User: What surface of the target does this nanobody cover?

The target, a bacterial DUF1905 domain-containing protein: MQTSSSHEAHSFGFTGEVWRWESEKASWFFVTLPIETAEQIRFFFPLRRGFGSIPVQVQIGSSCWKTSIFPDKKSGSFILPLKAPVRTKEGFGEGDDISVEVTVSP

The starting nanobody: QVQLQESGGGLVQAGGSLRLSCAVSGITFSDYDMYWYRQAPGKQRELVAIIDDKGSPFYADSAKGRFTISRDNTKNTVYLQMDNLKPEDTAVYYCNAEYGLDAYWGQGTQVTVSS

Computed backbone of the complex, before any changes:
Amino acid sequence: MQTSSSHEAHSFGFTGEVWRWESEKASWFFVTLPIETAEQIRFFFPLRRGFGSIPVQVQIGSSCWKTSIFPDKKSGSFILPLKAPVRTKEGFGEGDDISVEVTVSP
Amino acid sequence: QVQLQESGGGLVQAGGSLRLSCAVSGITFSDYDMYWYRQAPGKQRELVAIIDDKGSPFYADSAKGRFTISRDNTKNTVYLQMDNLKPEDTAVYYCNAEYGLDAYWGQGTQVTVSS
Repeated sequence: MQTSSSHEAHSFGFTGEVWRWESEKASWFFVTLPIETAEQIRFFFPLRRGFGSIPVQVQIGSSCWKTSIFPDKKSGSFILPLKAPVRTKEGFGEGDDISVEVTVSP
Repeated sequence: QVQLQESGGGLVQAGGSLRLSCAVSGITFSDYDMYWYRQAPGKQRELVAIIDDKGSPFYADSAKGRFTISRDNTKNTVYLQMDNLKPEDTAVYYCNAEYGLDAYWGQGTQVTVSS
């Protein structure tokens, strides 16, 4: 019944391929969390279900920043936006595989 | 005290248009990414559009080509122009402001699209 560690931040590591979303006036870059990672996030943070985006801290290489992950209906998972300063600093773009750590807080 | 107040919802015929507004107070609006979500009865809340602090928009597939997000930092307001509305767009629409780990939500505005 009791858990030994509750209501603390938890980190989730994964790899994913960077993909690009484009419109006439903007490009956005994302990685989709693996479904297993999304299921773990939902399990550890059930109070965040149904509220849309989840605020996270993200680590890729030497870059650490704060953003949100968004439910993605098509994959059943979350998508993570990858802003230009991080892509430039870490040297990745569309089609590259990246190793990501997301930290979710209660 | 942070407040997000949506307006502009209502009843509209299929094929029609609505413009939603979300007026924001109690934060430094220009620092925040702004979001529109919607939630239909019995469904999970889903992302519709994002506009970052630099004004760059993103659209979910359901909105792409029909909806336009914009912001006016002088009025602390984000907008969602919705064109060619369909019955499946019927939902409560919420605005959301996020910066770092801070997140704030509006109370929502009902959009109903009749066939």

Advisor: It covers strands bearing the target's aromatic W21, W28, F30 and F70, and a neighboring loop from F51 to S53. All structures and binding outcomes here are computed, not measured. Numbering is sequential along each chain and follows no antibody scheme.

User: The first trial pairs S56P in CDR2 with G100E in CDR3. What happens?

Advisor: The pair is predicted to destabilize the complex greatly. Binder S56 hydrogen-bonds to target W28, while G100 grazes target P55 and K66. Proline removes the hydroxyl and glutamate adds bulk and charge, but the variant has no reliable pose, and either could be responsible.

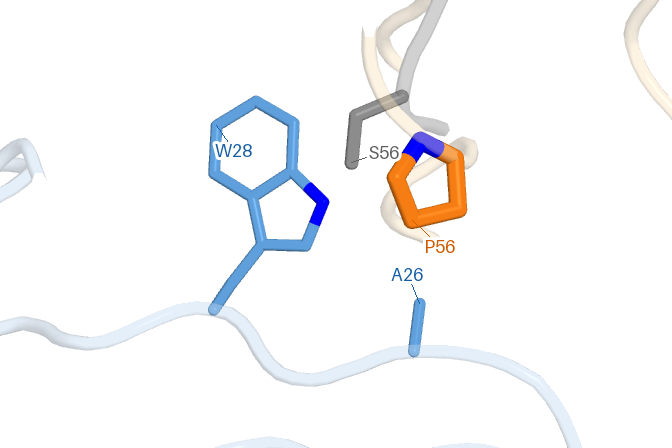
S56P near target A26 and W28, with the old side chain gray, the new one orange and target residues blue. These views use one predicted model apiece and draw its polar contacts as dashes; a bond that most other predictions lack is treated as absent in the text.

User: What about Y35M in CDR1?

Advisor: It is predicted to stabilize the complex greatly and becomes the running best. Both side chains rest against target F70, but flexible methionine may let the surfaces settle together: binder L101 gains contact with target V56, and binder W105 with target G52.

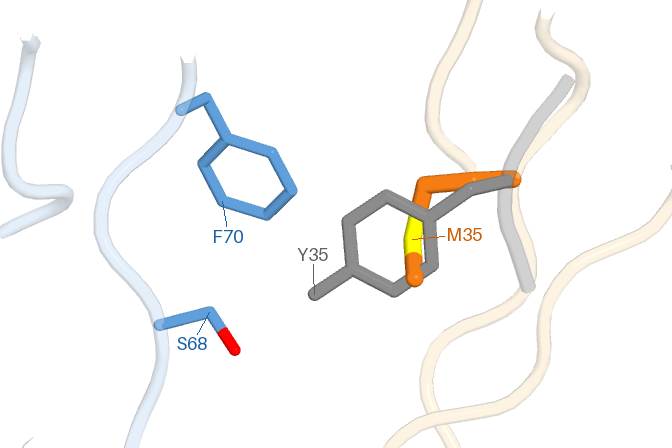
Y35M beside target S68 and F70.

User: And F58Y in CDR2?

Advisor: This mutation is predicted to stabilize the complex, and it joins M35 in the running best. The ring keeps its contacts with target W21, W28 and F30 and now reaches I79, so the added hydroxyl may fill the site more fully.

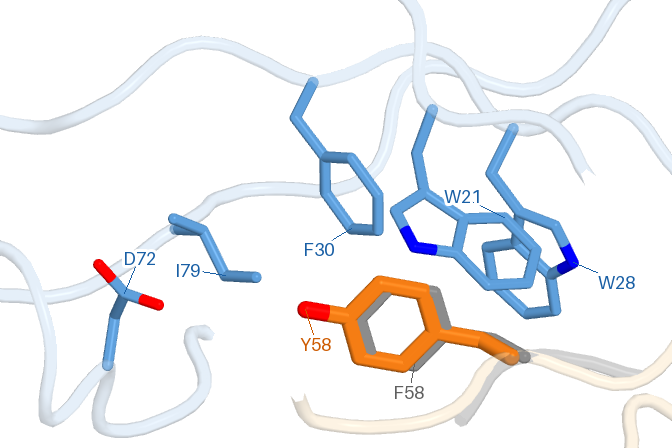
F58Y among target W21, W28, F30, D72 and I79.

User: How do Y59N in CDR2 and L101G in CDR3 fare together?

Advisor: Predicted stability is about the same, so neither is kept. Position 59 trades packing against target W21 for a backbone hydrogen bond to it. Glycine gives up leucine's packing with target P55, V56 and K66, and binder K64 loses target W21 and E22. Those contacts may be dispensable, or the new bond may compensate.

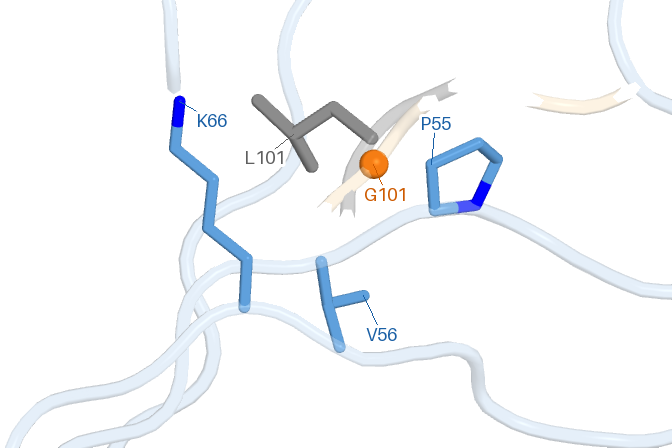
L101G near target P55, V56 and K66.

User: What does G100R do?

Advisor: It leaves predicted stability essentially unchanged and is not kept. Glycine only brushes target K66 and T67, whereas arginine lies against K66. Bringing two positive charges together may offset the extra contact.

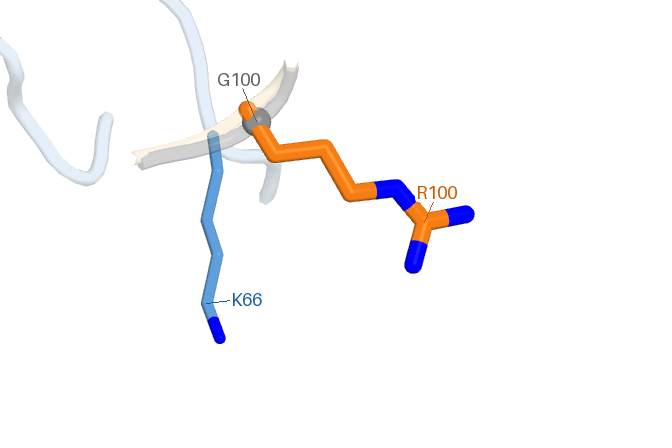
G100R beside target K66.

User: And Y58F with L101G?

Advisor: Together they are predicted to destabilize the complex. Position 58 loses target I79, and position 101 its packing. Binder M35 also loses target F70, and binder Y37 target P71. The earlier gain from F58Y alone suggests that reversing it contributes.

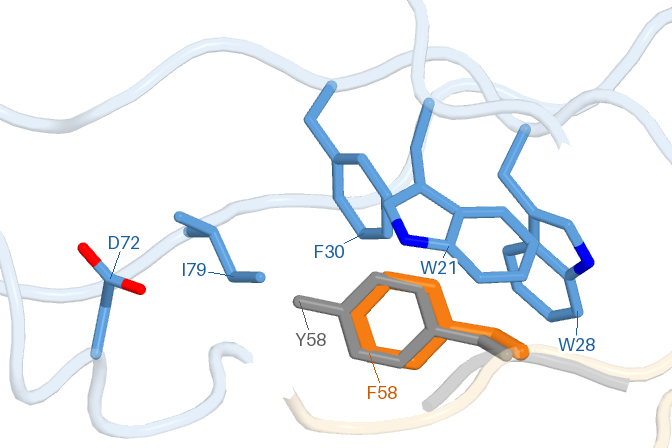
Y58F among target W21, W28, F30, D72 and I79.

User: What about D53E and Y59V, both in CDR2?

Advisor: No clear change in stability is predicted, and the running best stands. Either acid at 53 only skims target K83. V59 makes a backbone hydrogen bond to target W21 in place of packing, perhaps balancing the contacts that binder L101 and W105 lose.

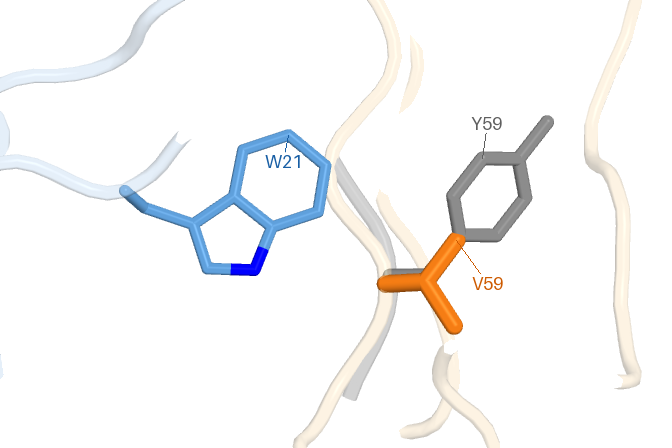
Y59V beside target W21.

User: How does L101W fare?

Advisor: It is predicted to destabilize the complex. Tryptophan retains target P55, V56 and K66, adds Q57 and hydrogen-bonds to the V56 backbone. These contacts do not explain the loss, though the large ring may be awkward to accommodate.

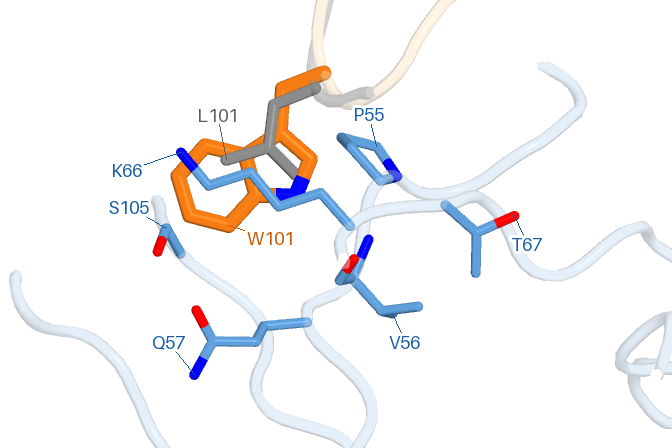
L101W near target P55, V56, Q57 and K66.

User: What happens with Y58M?

Advisor: Methionine is predicted to destabilize the complex severely. No dependable pose emerges, but a flexible chain probably cannot replace the flat ring lying among target W21, W28 and F30.

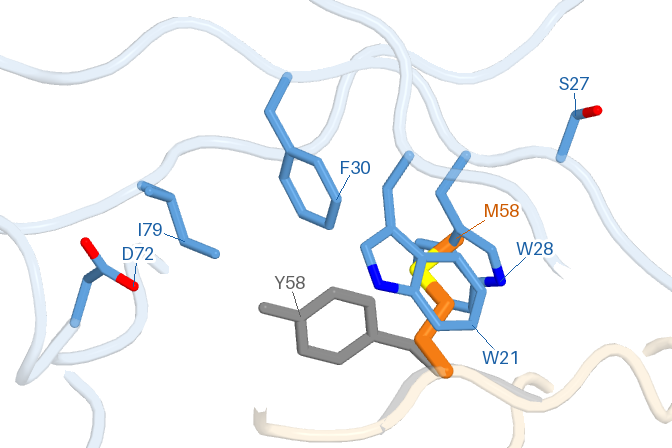
Y58M laid onto the earlier design's pose, near target W21, W28, F30 and I79.

User: And Y58T?

Advisor: This too is predicted to destabilize the complex greatly, and the binder's placement is uncertain. Threonine has a hydroxyl but is presumably too short to span the target's aromatic cluster and reach I79.

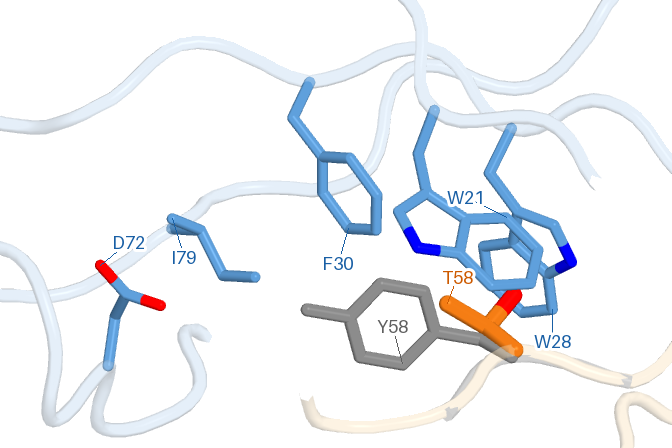
Y58T laid onto the earlier design's pose, near target W21, W28, F30 and I79.

User: What does E98S in CDR3 do?

Advisor: The complex is predicted to be about as stable as before, so E98 stays. Glutamate hydrogen-bonds to target S53 and S68, and serine only to S68, suggesting that the S53 bond is expendable.

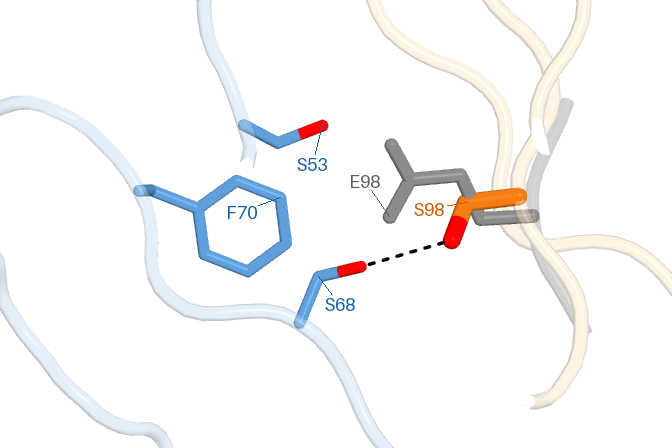
E98S near target S53, S68 and F70.

User: And N96S, in the same loop?

Advisor: Predicted stability hardly moves, and the running best holds. Asparagine makes only glancing contact with target S53 and serine has no lasting partner, so there is apparently little to lose.

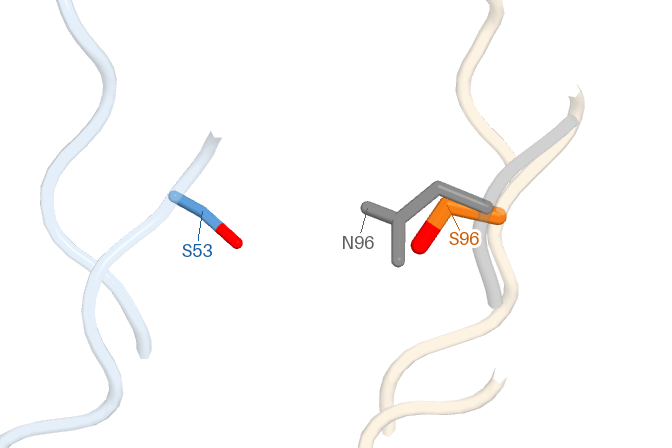
N96S near target S53.

User: What comes of D52W in CDR2?

Advisor: It is predicted to destabilize the complex greatly. Aspartate sits against target W28, and tryptophan extends to F30 and P81 as well, while binder Y59 gains a backbone hydrogen bond to target W21. However, binder I50 and Y58 both lose target W28, and binder L101 loses target V56. The new ring may displace packing more valuable than its own.

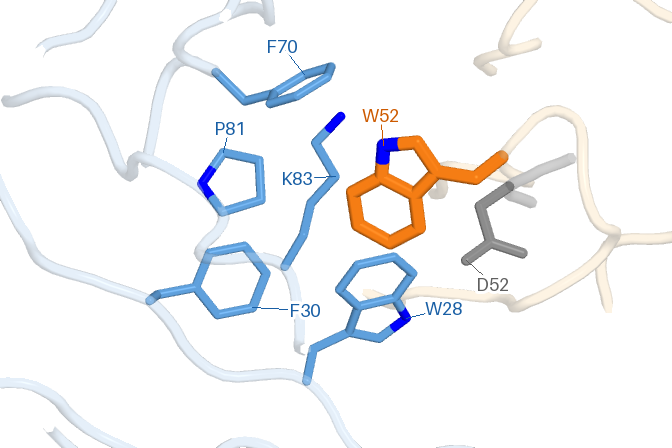
D52W near target W28, F30, F70, P81 and K83.

User: How about Y58F with E98D?

Advisor: The pair is predicted to destabilize the complex sharply. F58 loses target I79, and the shorter D98 bonds to target S68 but not S53. Binder Y37 gains a hydrogen bond to target S53 and loses P71. Since E98S drops the same S53 bond without clear cost, that loss alone is an unlikely cause. A misplaced charge may add to the cost of Y58F, but this trial cannot separate them.

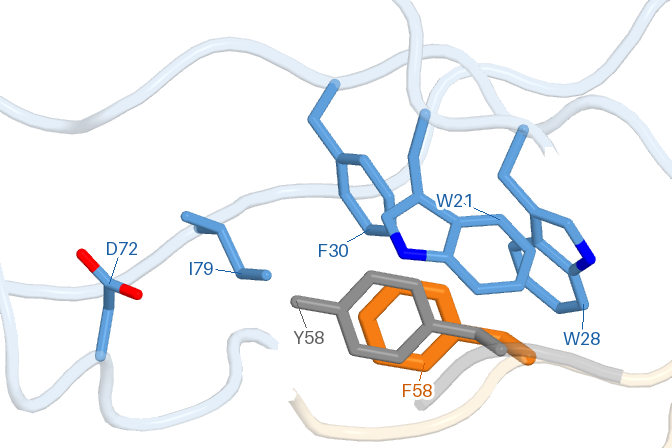
Y58F with target W21, W28, F30, D72 and I79.

User: And I50L in CDR2?

Advisor: Leucine is predicted to destabilize the complex greatly. Both isomers touch target W28 and F70, so the contacts offer no explanation. Isoleucine's branching nearer the backbone may fit these rings better.

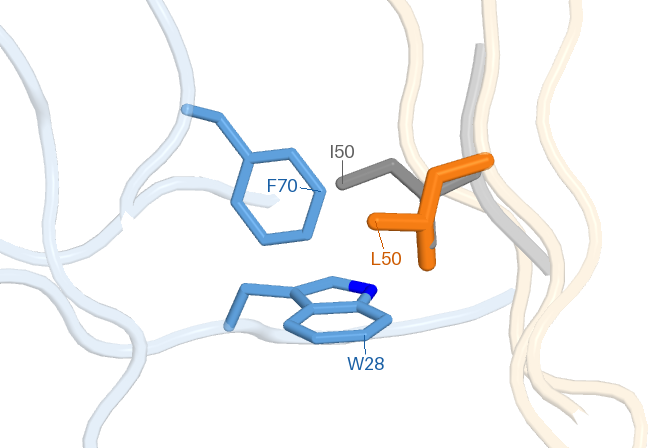
I50L beside target W28 and F70.

User: What about Y58L?

Advisor: It is predicted to destabilize the complex severely, with no trustworthy pose. As with methionine, hydrophobicity alone seems unable to replace a ring against target W21, W28 and F30.

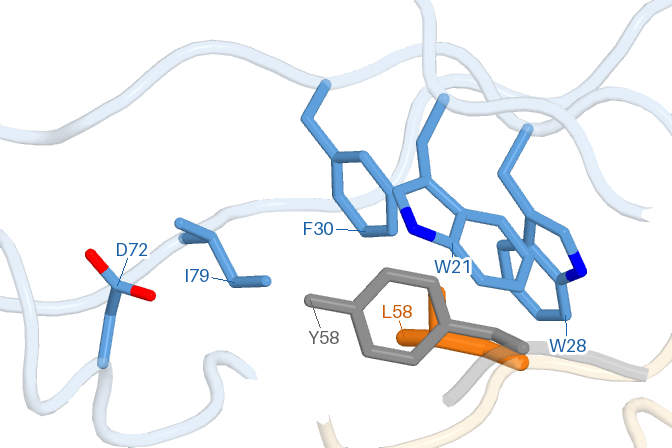
Y58L near target W21, W28, F30, D72 and I79.

User: What do D52V and E98V do together?

Advisor: They are predicted to destabilize the complex greatly. Valine puts a branched group where D52 meets target W28, and its side chain cannot make E98's hydrogen bonds to target S53 and S68. The pose is unresolved, and neither mutation can be singled out.

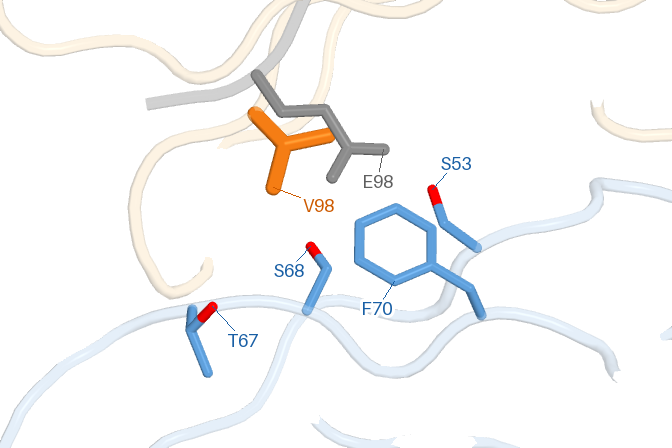
E98V near target S53, T67, S68 and F70.

User: And D33E in CDR1 with Y59M?

Advisor: This pair is predicted to stabilize the complex and becomes the running best. Position 33 gives up its salt bridge with target K83 and merely grazes W28 and F70, while binder L101 loses target V56. M59 both packs against target W21 and makes a backbone hydrogen bond to it, where asparagine and valine make only the bond. That combination may help, but neither mutation is tested alone.

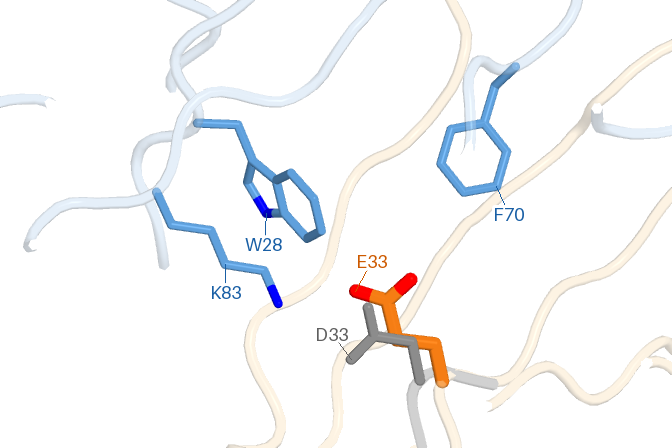
D33E near target W28, F70 and K83.

User: Which design is best overall?

Advisor: The one carrying D33E, Y35M, F58Y and Y59M. Together they are predicted to stabilize the complex greatly relative to the start, with a confidently modelled interface.

Its sequence: QVQLQESGGGLVQAGGSLRLSCAVSGITFSDYEMMWYRQAPGKQRELVAIIDDKGSPYMADSAKGRFTISRDNTKNTVYLQMDNLKPEDTAVYYCNAEYGLDAYWGQGTQVTVSS

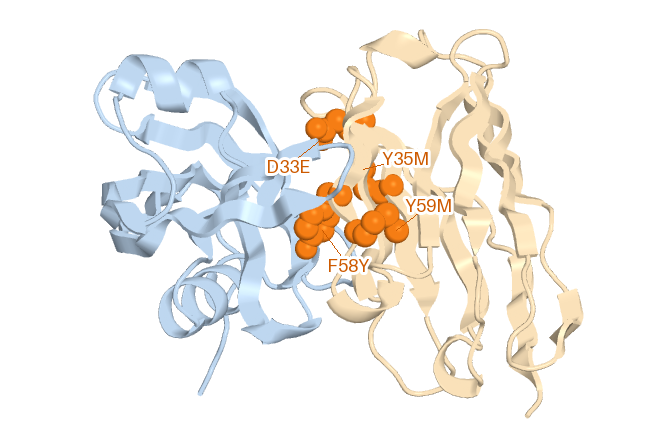
The whole final complex, with the target pale blue, the binder pale orange and side chains that differ from the start as orange spheres.

User: What does this target want from a binder?

Advisor: The predictions favor a close fit to its aromatic strands. On the binder, that means a ring at 58, preferably tyrosine, against target W21, W28, F30 and I79; isoleucine at 50 against target W28 and F70; methionine at 35 on target F70; and compact aspartate at 52 beside target W28. Binder E33 and M59 are favored as a pair.

Around this core, glutamate or serine at binder 98 can hydrogen-bond to target S68. In the modelled framework, Y37 bonds to the backbone of target S53, and E46 and D61 form salt bridges with target K73 and K74, though no trial tests them. Binder positions 53, 59, 96 and 100 tolerate some change.

The predictions argue against non-aromatic residues at 58, leucine at 50, and tryptophan at 52 or 101, where extra contacts come with lower predicted stability. They also disfavor the pairs S56P with G100E, Y58F with E98D, and D52V with E98V.